# Fitting a nanobody to a charged and aromatic site on a DUF488 protein

The site on this bacterial DUF488 domain-containing protein posed a mixed chemical problem. Aromatic rings lay among lysines, arginine and glutamates, largely in loops, so a binder had to cover nonpolar surface while accommodating charges that are costly to remove from water.

Target sequence: MITTSYYAQEKKIKNPVAISQQKYRWGTKSREYKKLAPPMYLVDYWKKGSITVEQYTEEYYRVVLSKLNPQEVLDEIIRIFGDDATLLCFEKAGEFCHRRLVAEWIEKGTGVEVPELQF

Starting nanobody (VHH): QVQLVESGGGLVQPGGSLRLSCVASGFTISSYSDVYMGWFRQAPGKEREGLSLIDLNDPSDTSYSDSVKGRFTISRDNAKNTVYLQMNSLKPEDTAVYYCVAGLAYRGSYDYYWGQGTQVTVSS

The predicted pose of the binder on its target:
């Protein structure tokens, strides 16, 4: 089952797959899937607090998700990384992060749930 | 302002030991989604090489390069905002400037901070 989590939990994750533009940290075991990574200008706006969650969501859909097919992305993730891949980004559970936008997008487009791992 | 200050470098004979310290100031761990500190080194004529890192929220989350695994140990004292590198069984190949690094993640990316470096020389 494909899941989501965040980098601070990486050591507990069997099959970590990074979906952020910036690499986690030196020595990370996470492999990368950058098709889902937000462009750096969007990360910069978010980091500076110059856009809202709603503005981020609209832009992320416009520049990343609208150009992809959720079933094709799901199939590609499973083929490359395995059906136990956990998609990671920086923000903690309960905080806004594009990983939950990806999860909702896959669920809507395929009917497959992509839950946030609980620890 | 985030600052990292290394100390503990010097001259040591092959087979000897040194303990490096890195004192960090100017940030609050809980303000970030992830905080790590670590050590890099750069020998003359070589690229900067990562050695070890430690998660400041979880001391069991450590990493080592193959070149130092088993000889070097990273540890931390959060009360003193200090990270240590215990270096044992030192070899002439360990001669380098050693840098402390901190990675502070906020809203989708790291901010990286580096110390000025401390010289370690392993020679008879």
């Amino acid at each position: 089952m494909i899941t989501t989590s965040y980098y601070a939990q990486e050591k507990k994750i069997k099959n970590p797959v990074a979906i952020s533009q910036q690499k986690y940290r030196w020595g990370t075991k996470s492999r990368e899937y950058k098709k889902l990574a937000p462009p750096m200008y969007l990360v910069d706006y978010w980091k500076k607090g110059s856009i809202t969650v709603e503005q981020y969501t609209e832009e992320y859909y416009r520049v990343v998700l609208s150009k992809l097919n959720p079933q094709e992305v799901l199939d590609e993730i499973i083929r490359i990384f395995g059906d136990d891949a956990t998609l990671l980004c920086f923000e903690k559970a309960g905080e806004f992060c594009h990983r939950r936008l990806v999860a909702e997008w896959i669920e809507k487009g395929t009917g497959v749930e992509v839950p946030e791992l609980q620890f | 302002q985030v600052q990292l200050v290394e100390s503990g470098g010097g001259l040591v004979q092959p087979g000897g030991s040194l303990r490096l310290s890195c004192v960090a100031s100017g940030f609050t761990i809980s303000s970030y989604s992830d905080v790590y500190m670590g050590w890099f080194r750069q020998a003359p004529g070589k690229e900067r090489e990562g050695l070890s890192l430690i998660d400041l929220n979880d001391p069991s989350d450590t990493s080592y390069s193959d070149s130092v695994k088993g000889r070097f140990t990273i540890s931390r004292d959060n009360a003193k905002n200090t990270v240590y590198l215990q270096m044992n069984s030192l070899k002439p190949e360990d001669t380098a400037v050693y840098y402390c690094v901190a990675g502070l993640a906020y809203r989708g990316s790291y901010d990286y901070y580096w110390g000025q470096g401390t010289q370690v020389t392993v020679s008879s």

All structures and outcomes were computed, and none was checked by experiment. Numbering runs sequentially along each chain and follows no antibody scheme.

Initially, the binder's CDR3 reached target Gln22, Trp46, Lys47, Phe90 and Glu91, while all three CDRs and part of the framework gathered around target Tyr24, Arg25 and Trp26. Each trial made one substitution in the incumbent, the best design up to that point.

## Trial 1: Tyr110Gly

Binder Tyr110, in CDR3, lay against target Tyr24, Arg25 and Phe90, with a backbone hydrogen bond to Gln22. With glycine there, the design ranked worse. The Gln22 bond survived, but the packing disappeared, along with hydrogen bonds from other binder residues to target Phe90 and Lys47. Removing the side chain probably left aromatic surface uncovered.

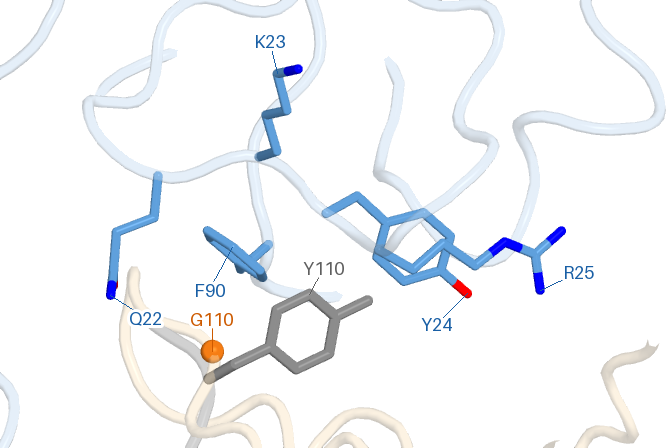
Tyr110Gly beside target Gln22, Tyr24 and Phe90, with the old side chain gray, the new residue orange and target residues blue. Each close-up shows one of several predicted models, with close polar atoms joined by dashes; the text follows the consensus of the predictions, so the two can differ.

## Trial 2: Arg107Trp

Arg107, also in CDR3, rested on target Trp46 and Lys47 and hydrogen-bonded to the Trp46 backbone. Tryptophan was predicted to be strongly deleterious. The variant could not be placed reliably, leaving its contacts unknown, but a rigid indole may be unable to match arginine's reach and hydrogen bonding.

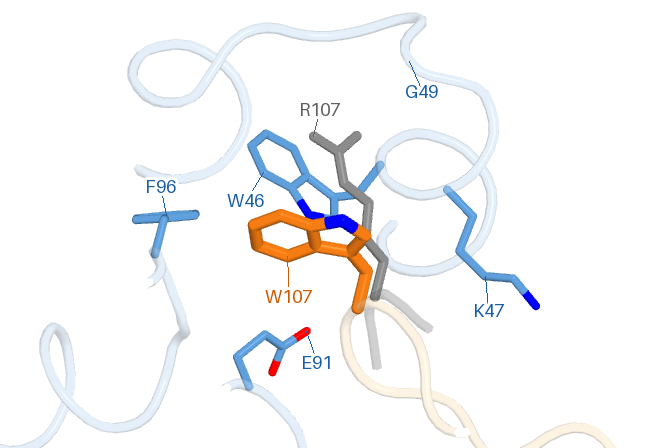
Arg107Trp with target Trp46, Lys47 and Glu91.

## Trial 3: Tyr110Leu

Leucine replaced the CDR3 tyrosine that covered target Tyr24, Arg25 and Phe90. The modelled interaction got stronger, and this variant became the incumbent. Leu110 retained the Gln22 backbone bond and the Phe90 packing. The neighbouring hydrogen bonds lost with glycine were lost here too, suggesting that the difference lay in having a compact hydrophobic group against Phe90.

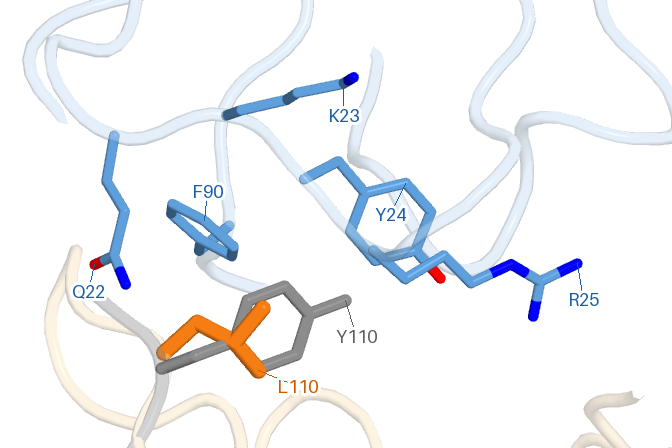
Tyr110Leu among target Gln22, Tyr24, Arg25 and Phe90.

## Trial 4: Asp58Asn

CDR2 Asp58 had paired with target Lys11 at the start but had no persistent partner in the incumbent. Predicted binding was weaker with asparagine, which likewise made no lasting contact. The contacts did not explain this, although longer-range attraction to the lysine may have been lost.

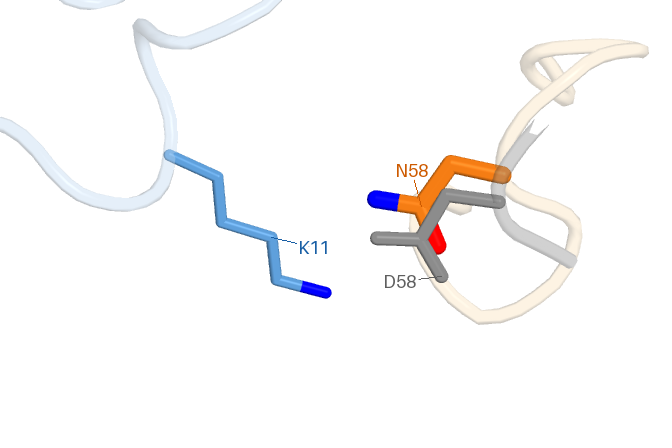
Asp58Asn shown with target Lys11.

## Trial 5: Ser109Leu

Ser109 in CDR3 sat against target Lys47. The leucine variant ranked worse, even though its side chain now reached target Gln22, Met40 and Val43 as well. Its bulk may have strained the loop or shielded polar groups from water at a cost the extra packing could not repay.

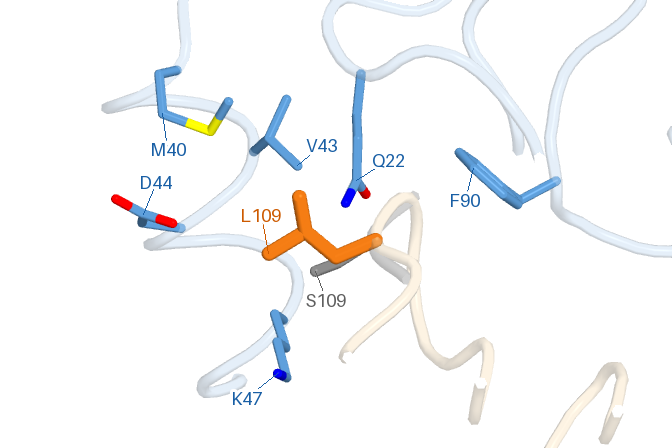
Ser109Leu with target Gln22, Met40, Val43 and Lys47.

## Trial 6: Tyr32Glu

The backbone of CDR1 Tyr32 hydrogen-bonded to target Lys92. Glutamate made the modelled interaction much weaker. That bond remained, but binder Asp34 formed a salt bridge with Lys92 and gave up its hydrogen bond to target Tyr24. Exchanging a ring for a charge seems to have disturbed how CDR1 was seated.

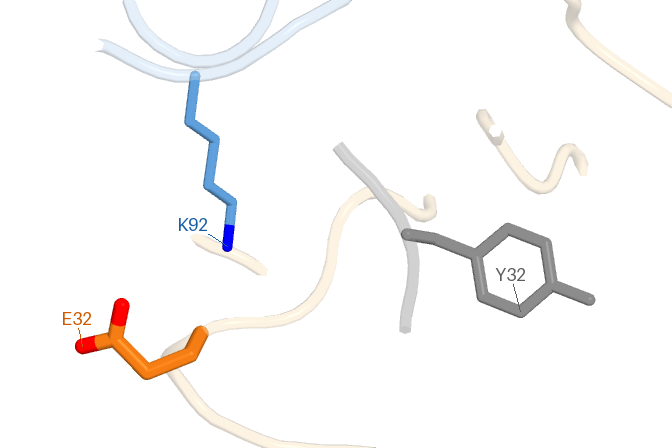
Tyr32Glu near target Lys92, with the previous binder superimposed on the new pose.

## Trial 7: Tyr36Phe

Tyr36 in CDR1 leaned on target Arg25. Removing its hydroxyl was predicted to be beneficial, and Phe36 was carried forward. The ring now touched both Arg25 and Trp26. Binder Val101 and Tyr112 also closed on Trp26 as binder Ser65 withdrew, and binder Asp55 paired with Arg25. The less polar ring probably let a better hydrophobic cradle form around the target's indole.

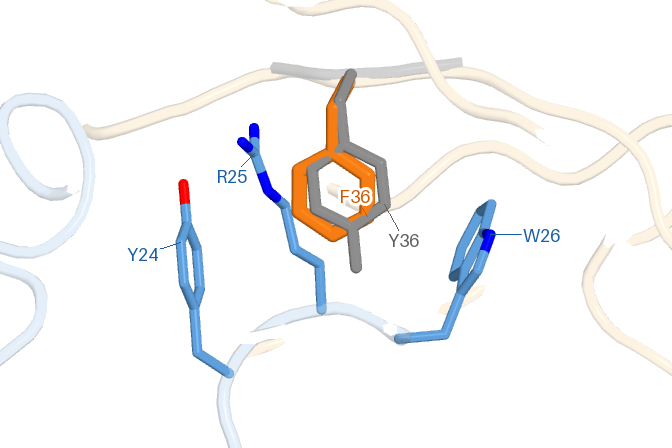
Tyr36Phe beside target Tyr24, Arg25 and Trp26.

## Trial 8: Tyr112Asp

CDR3 Tyr112 was one of the residues now lying against target Trp26. With aspartate in its place, the design ranked far worse. Asp112 found no consistent partner, presumably because a short, charged side chain could not replace the broad surface that tyrosine offered the indole.

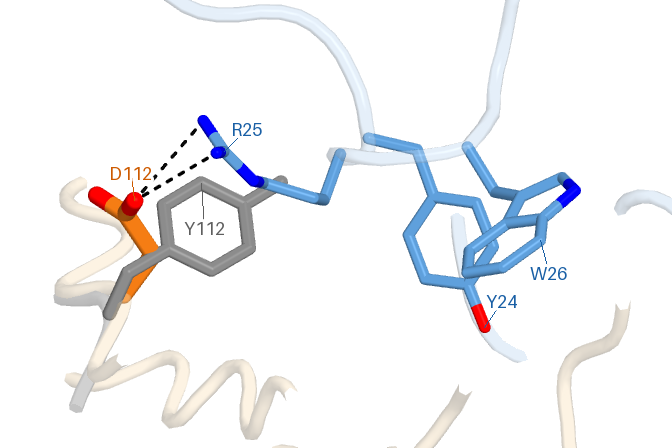
Tyr112Asp with target Tyr24, Arg25 and Trp26.

## Trial 9: Asp34Asn

Asp34 in CDR1 touched target Ala8 and Tyr24 and hydrogen-bonded to the latter. Predicted binding was far weaker with the amide. Asn34 kept the hydrogen bond and the Ala8 contact but no longer lay against Tyr24, and the bridge from binder Asp55 to target Arg25 lapsed. Since the shape hardly changed, the negative charge probably mattered in this basic neighbourhood.

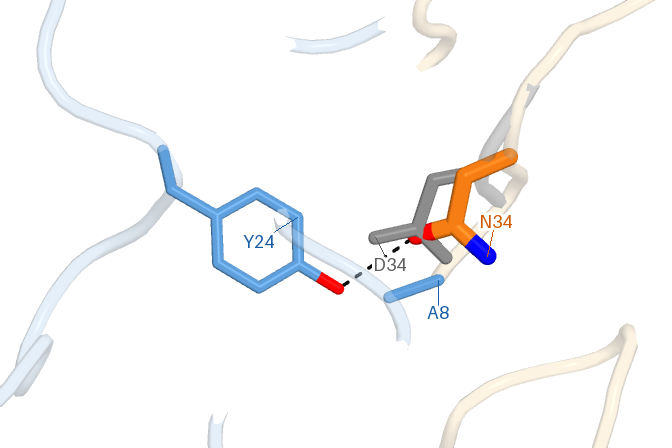
Asp34Asn alongside target Ala8 and Tyr24.

## Trial 10: Gly108Glu

CDR3 Gly108 met target Glu91 through a backbone hydrogen bond. Glutamate was predicted to be neutral and was not retained. It kept that bond, nestled against target Trp46 and Tyr56, and hydrogen-bonded to Tyr56 and His98. Its carboxylate also approached Glu91, however, and repulsion may have cancelled the gains.

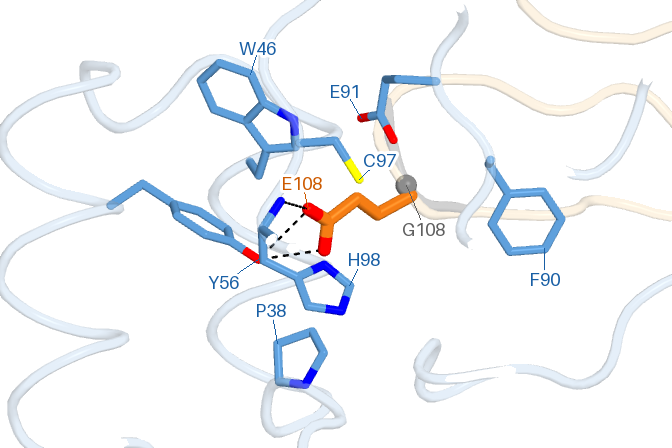
Gly108Glu among target Trp46, Tyr56, Glu91 and His98.

## Trial 11: Leu110Gly

In the incumbent, binder Leu110 covered target Tyr24 and Phe90 while its backbone bonded to Gln22. The modelled interaction got much weaker with glycine. Gly110 only grazed the rings and lost the bond, and binder Ser109 released target Gln22 and Lys47. As in trial 1, missing packing and a more flexible loop were plausible causes.

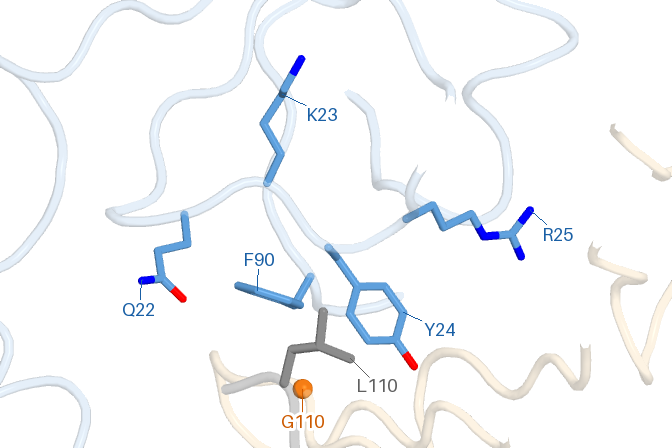
Leu110Gly with target Gln22, Tyr24 and Phe90.

## Trial 12: Asn57Tyr

Asn57 in CDR2 had no regular contact with the target. The tyrosine variant ranked about the same, so the incumbent stood. The new ring reached target Lys92, but touching a flexible, probably exposed lysine appeared to be worth little.

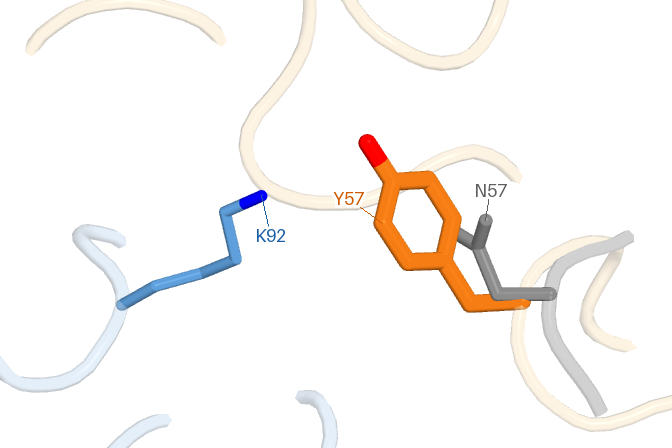
Asn57Tyr near target Lys92.

## Trial 13: Leu110His

Histidine replaced the CDR3 leucine lying against target Tyr24 and Phe90. The substitution was predicted to be deleterious. His110 preserved those contacts and the Gln22 bond, and added a hydrogen bond to the Tyr24 backbone. However, binder Phe36 and Val101 came away from target Trp26. A polar ring may have suited this spot less well than leucine, consistent with the earlier comparison with tyrosine.

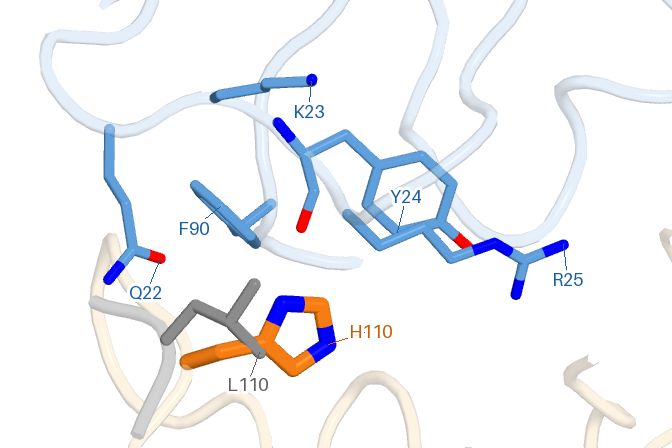
Leu110His beside target Gln22, Tyr24 and Phe90.

## Trial 14: Asp58Trp

CDR2 Asp58, still without a stable partner, was exchanged for tryptophan. Predicted binding was weaker, although the indole rested on target Lys12. Both a small and a large neutral replacement had now fallen short, which pointed to a preference for negative charge near these lysines.

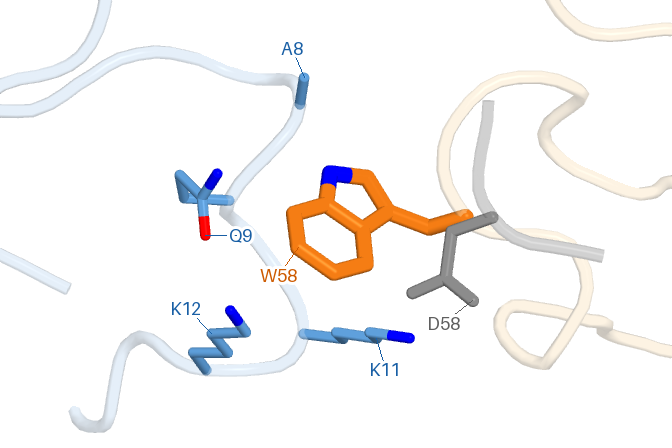
Asp58Trp with target Ala8, Gln9, Lys11 and Lys12.

## Trial 15: Val101Ile

Val101, at the base of CDR3, touched target Trp26. Isoleucine left the modelled interaction essentially unchanged and was not adopted. Both it and binder Phe36 lost contact with Trp26, while binder Tyr112 gained a hydrogen bond to that residue's backbone. The rearrangement may have roughly balanced out.

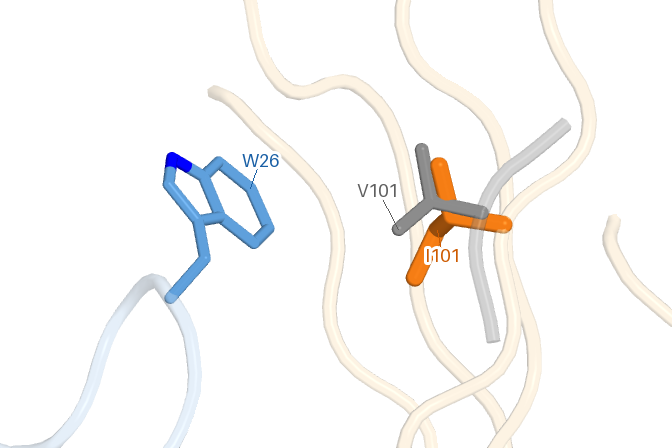
Val101Ile shown with target Trp26.

## Trial 16: Leu53Val

Leu53 in CDR2 lay against target Arg25 and Trp26. The valine variant ranked better and became the incumbent. Val53 kept both contacts, and binder Phe36 now reached target Tyr24, although binder Asp55 lost its bridge to Arg25. The shorter side chain may have let this target loop settle more comfortably. The added Phe36 contact was not a sufficient explanation, since it had also appeared in poorer variants.

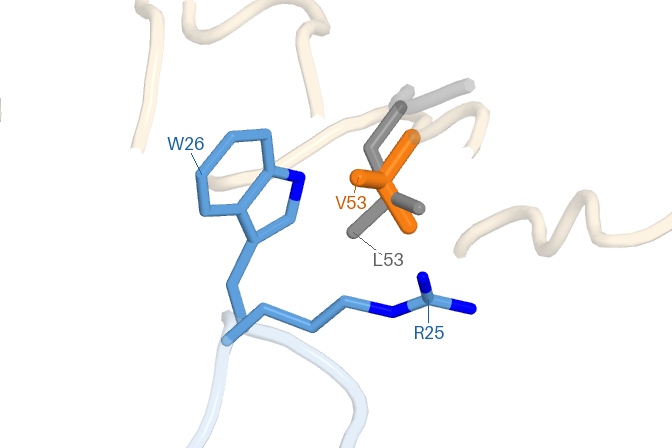
Leu53Val next to target Arg25 and Trp26.

## Trial 17: Tyr106Trp

CDR3 Tyr106 only brushed target Lys47. Tryptophan was predicted to be neutral, and tyrosine stayed. The larger ring made equally marginal contact, suggesting that neither side chain contributed much to the interface.

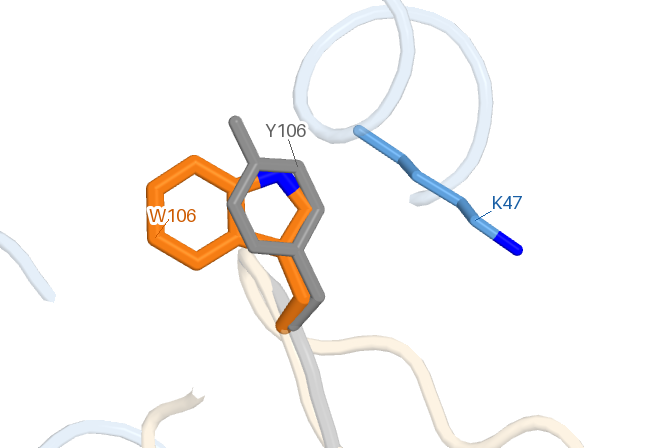
Tyr106Trp near target Lys47.

## The resulting design and the target's preferences

The best design overall was Tyr36Phe + Leu53Val + Tyr110Leu, which ranked far better than the start and had a confidently predicted interface.

Final sequence: QVQLVESGGGLVQPGGSLRLSCVASGFTISSYSDVFMGWFRQAPGKEREGLSVIDLNDPSDTSYSDSVKGRFTISRDNAKNTVYLQMNSLKPEDTAVYYCVAGLAYRGSLDYYWGQGTQVTVSS

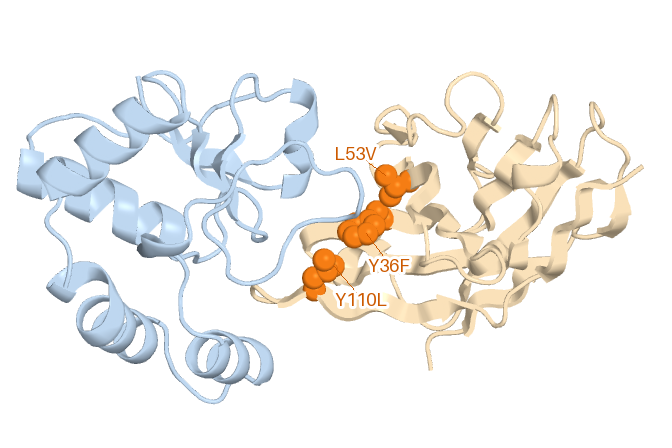
The whole complex, with the target pale blue, the binder pale orange and the side chains of Tyr36Phe + Leu53Val + Tyr110Leu as orange spheres.

The predictions favored a hydrophobic cradle for target Trp26, built from binder Phe36, Phe40, Val53, Val101 and Tyr112. Position 36 did better without a hydroxyl, 53 with a shorter branched side chain, and 112 with its ring retained. Against target Tyr24 and Phe90, leucine at binder position 110 was preferred to polar rings or glycine.

Around that core, the models favored acids at binder positions 34 and 58, the first bonded to target Tyr24 and the second paired with Lys11 in the final complex. They also preferred arginine at 107, reaching the target Trp46 backbone, and a small serine at 109. Binder Asp61 and Asp111 formed salt bridges with target Arg25 and Lys47, respectively, but were never varied.

The predictions argued against neutralizing binder Asp34 or Asp58, replacing Tyr32 or Tyr112 with acids, or putting an indole at 107. Larger side chains that merely added contacts brought no predicted gain, whereas modest trimming of the core, with the surrounding charges preserved, did.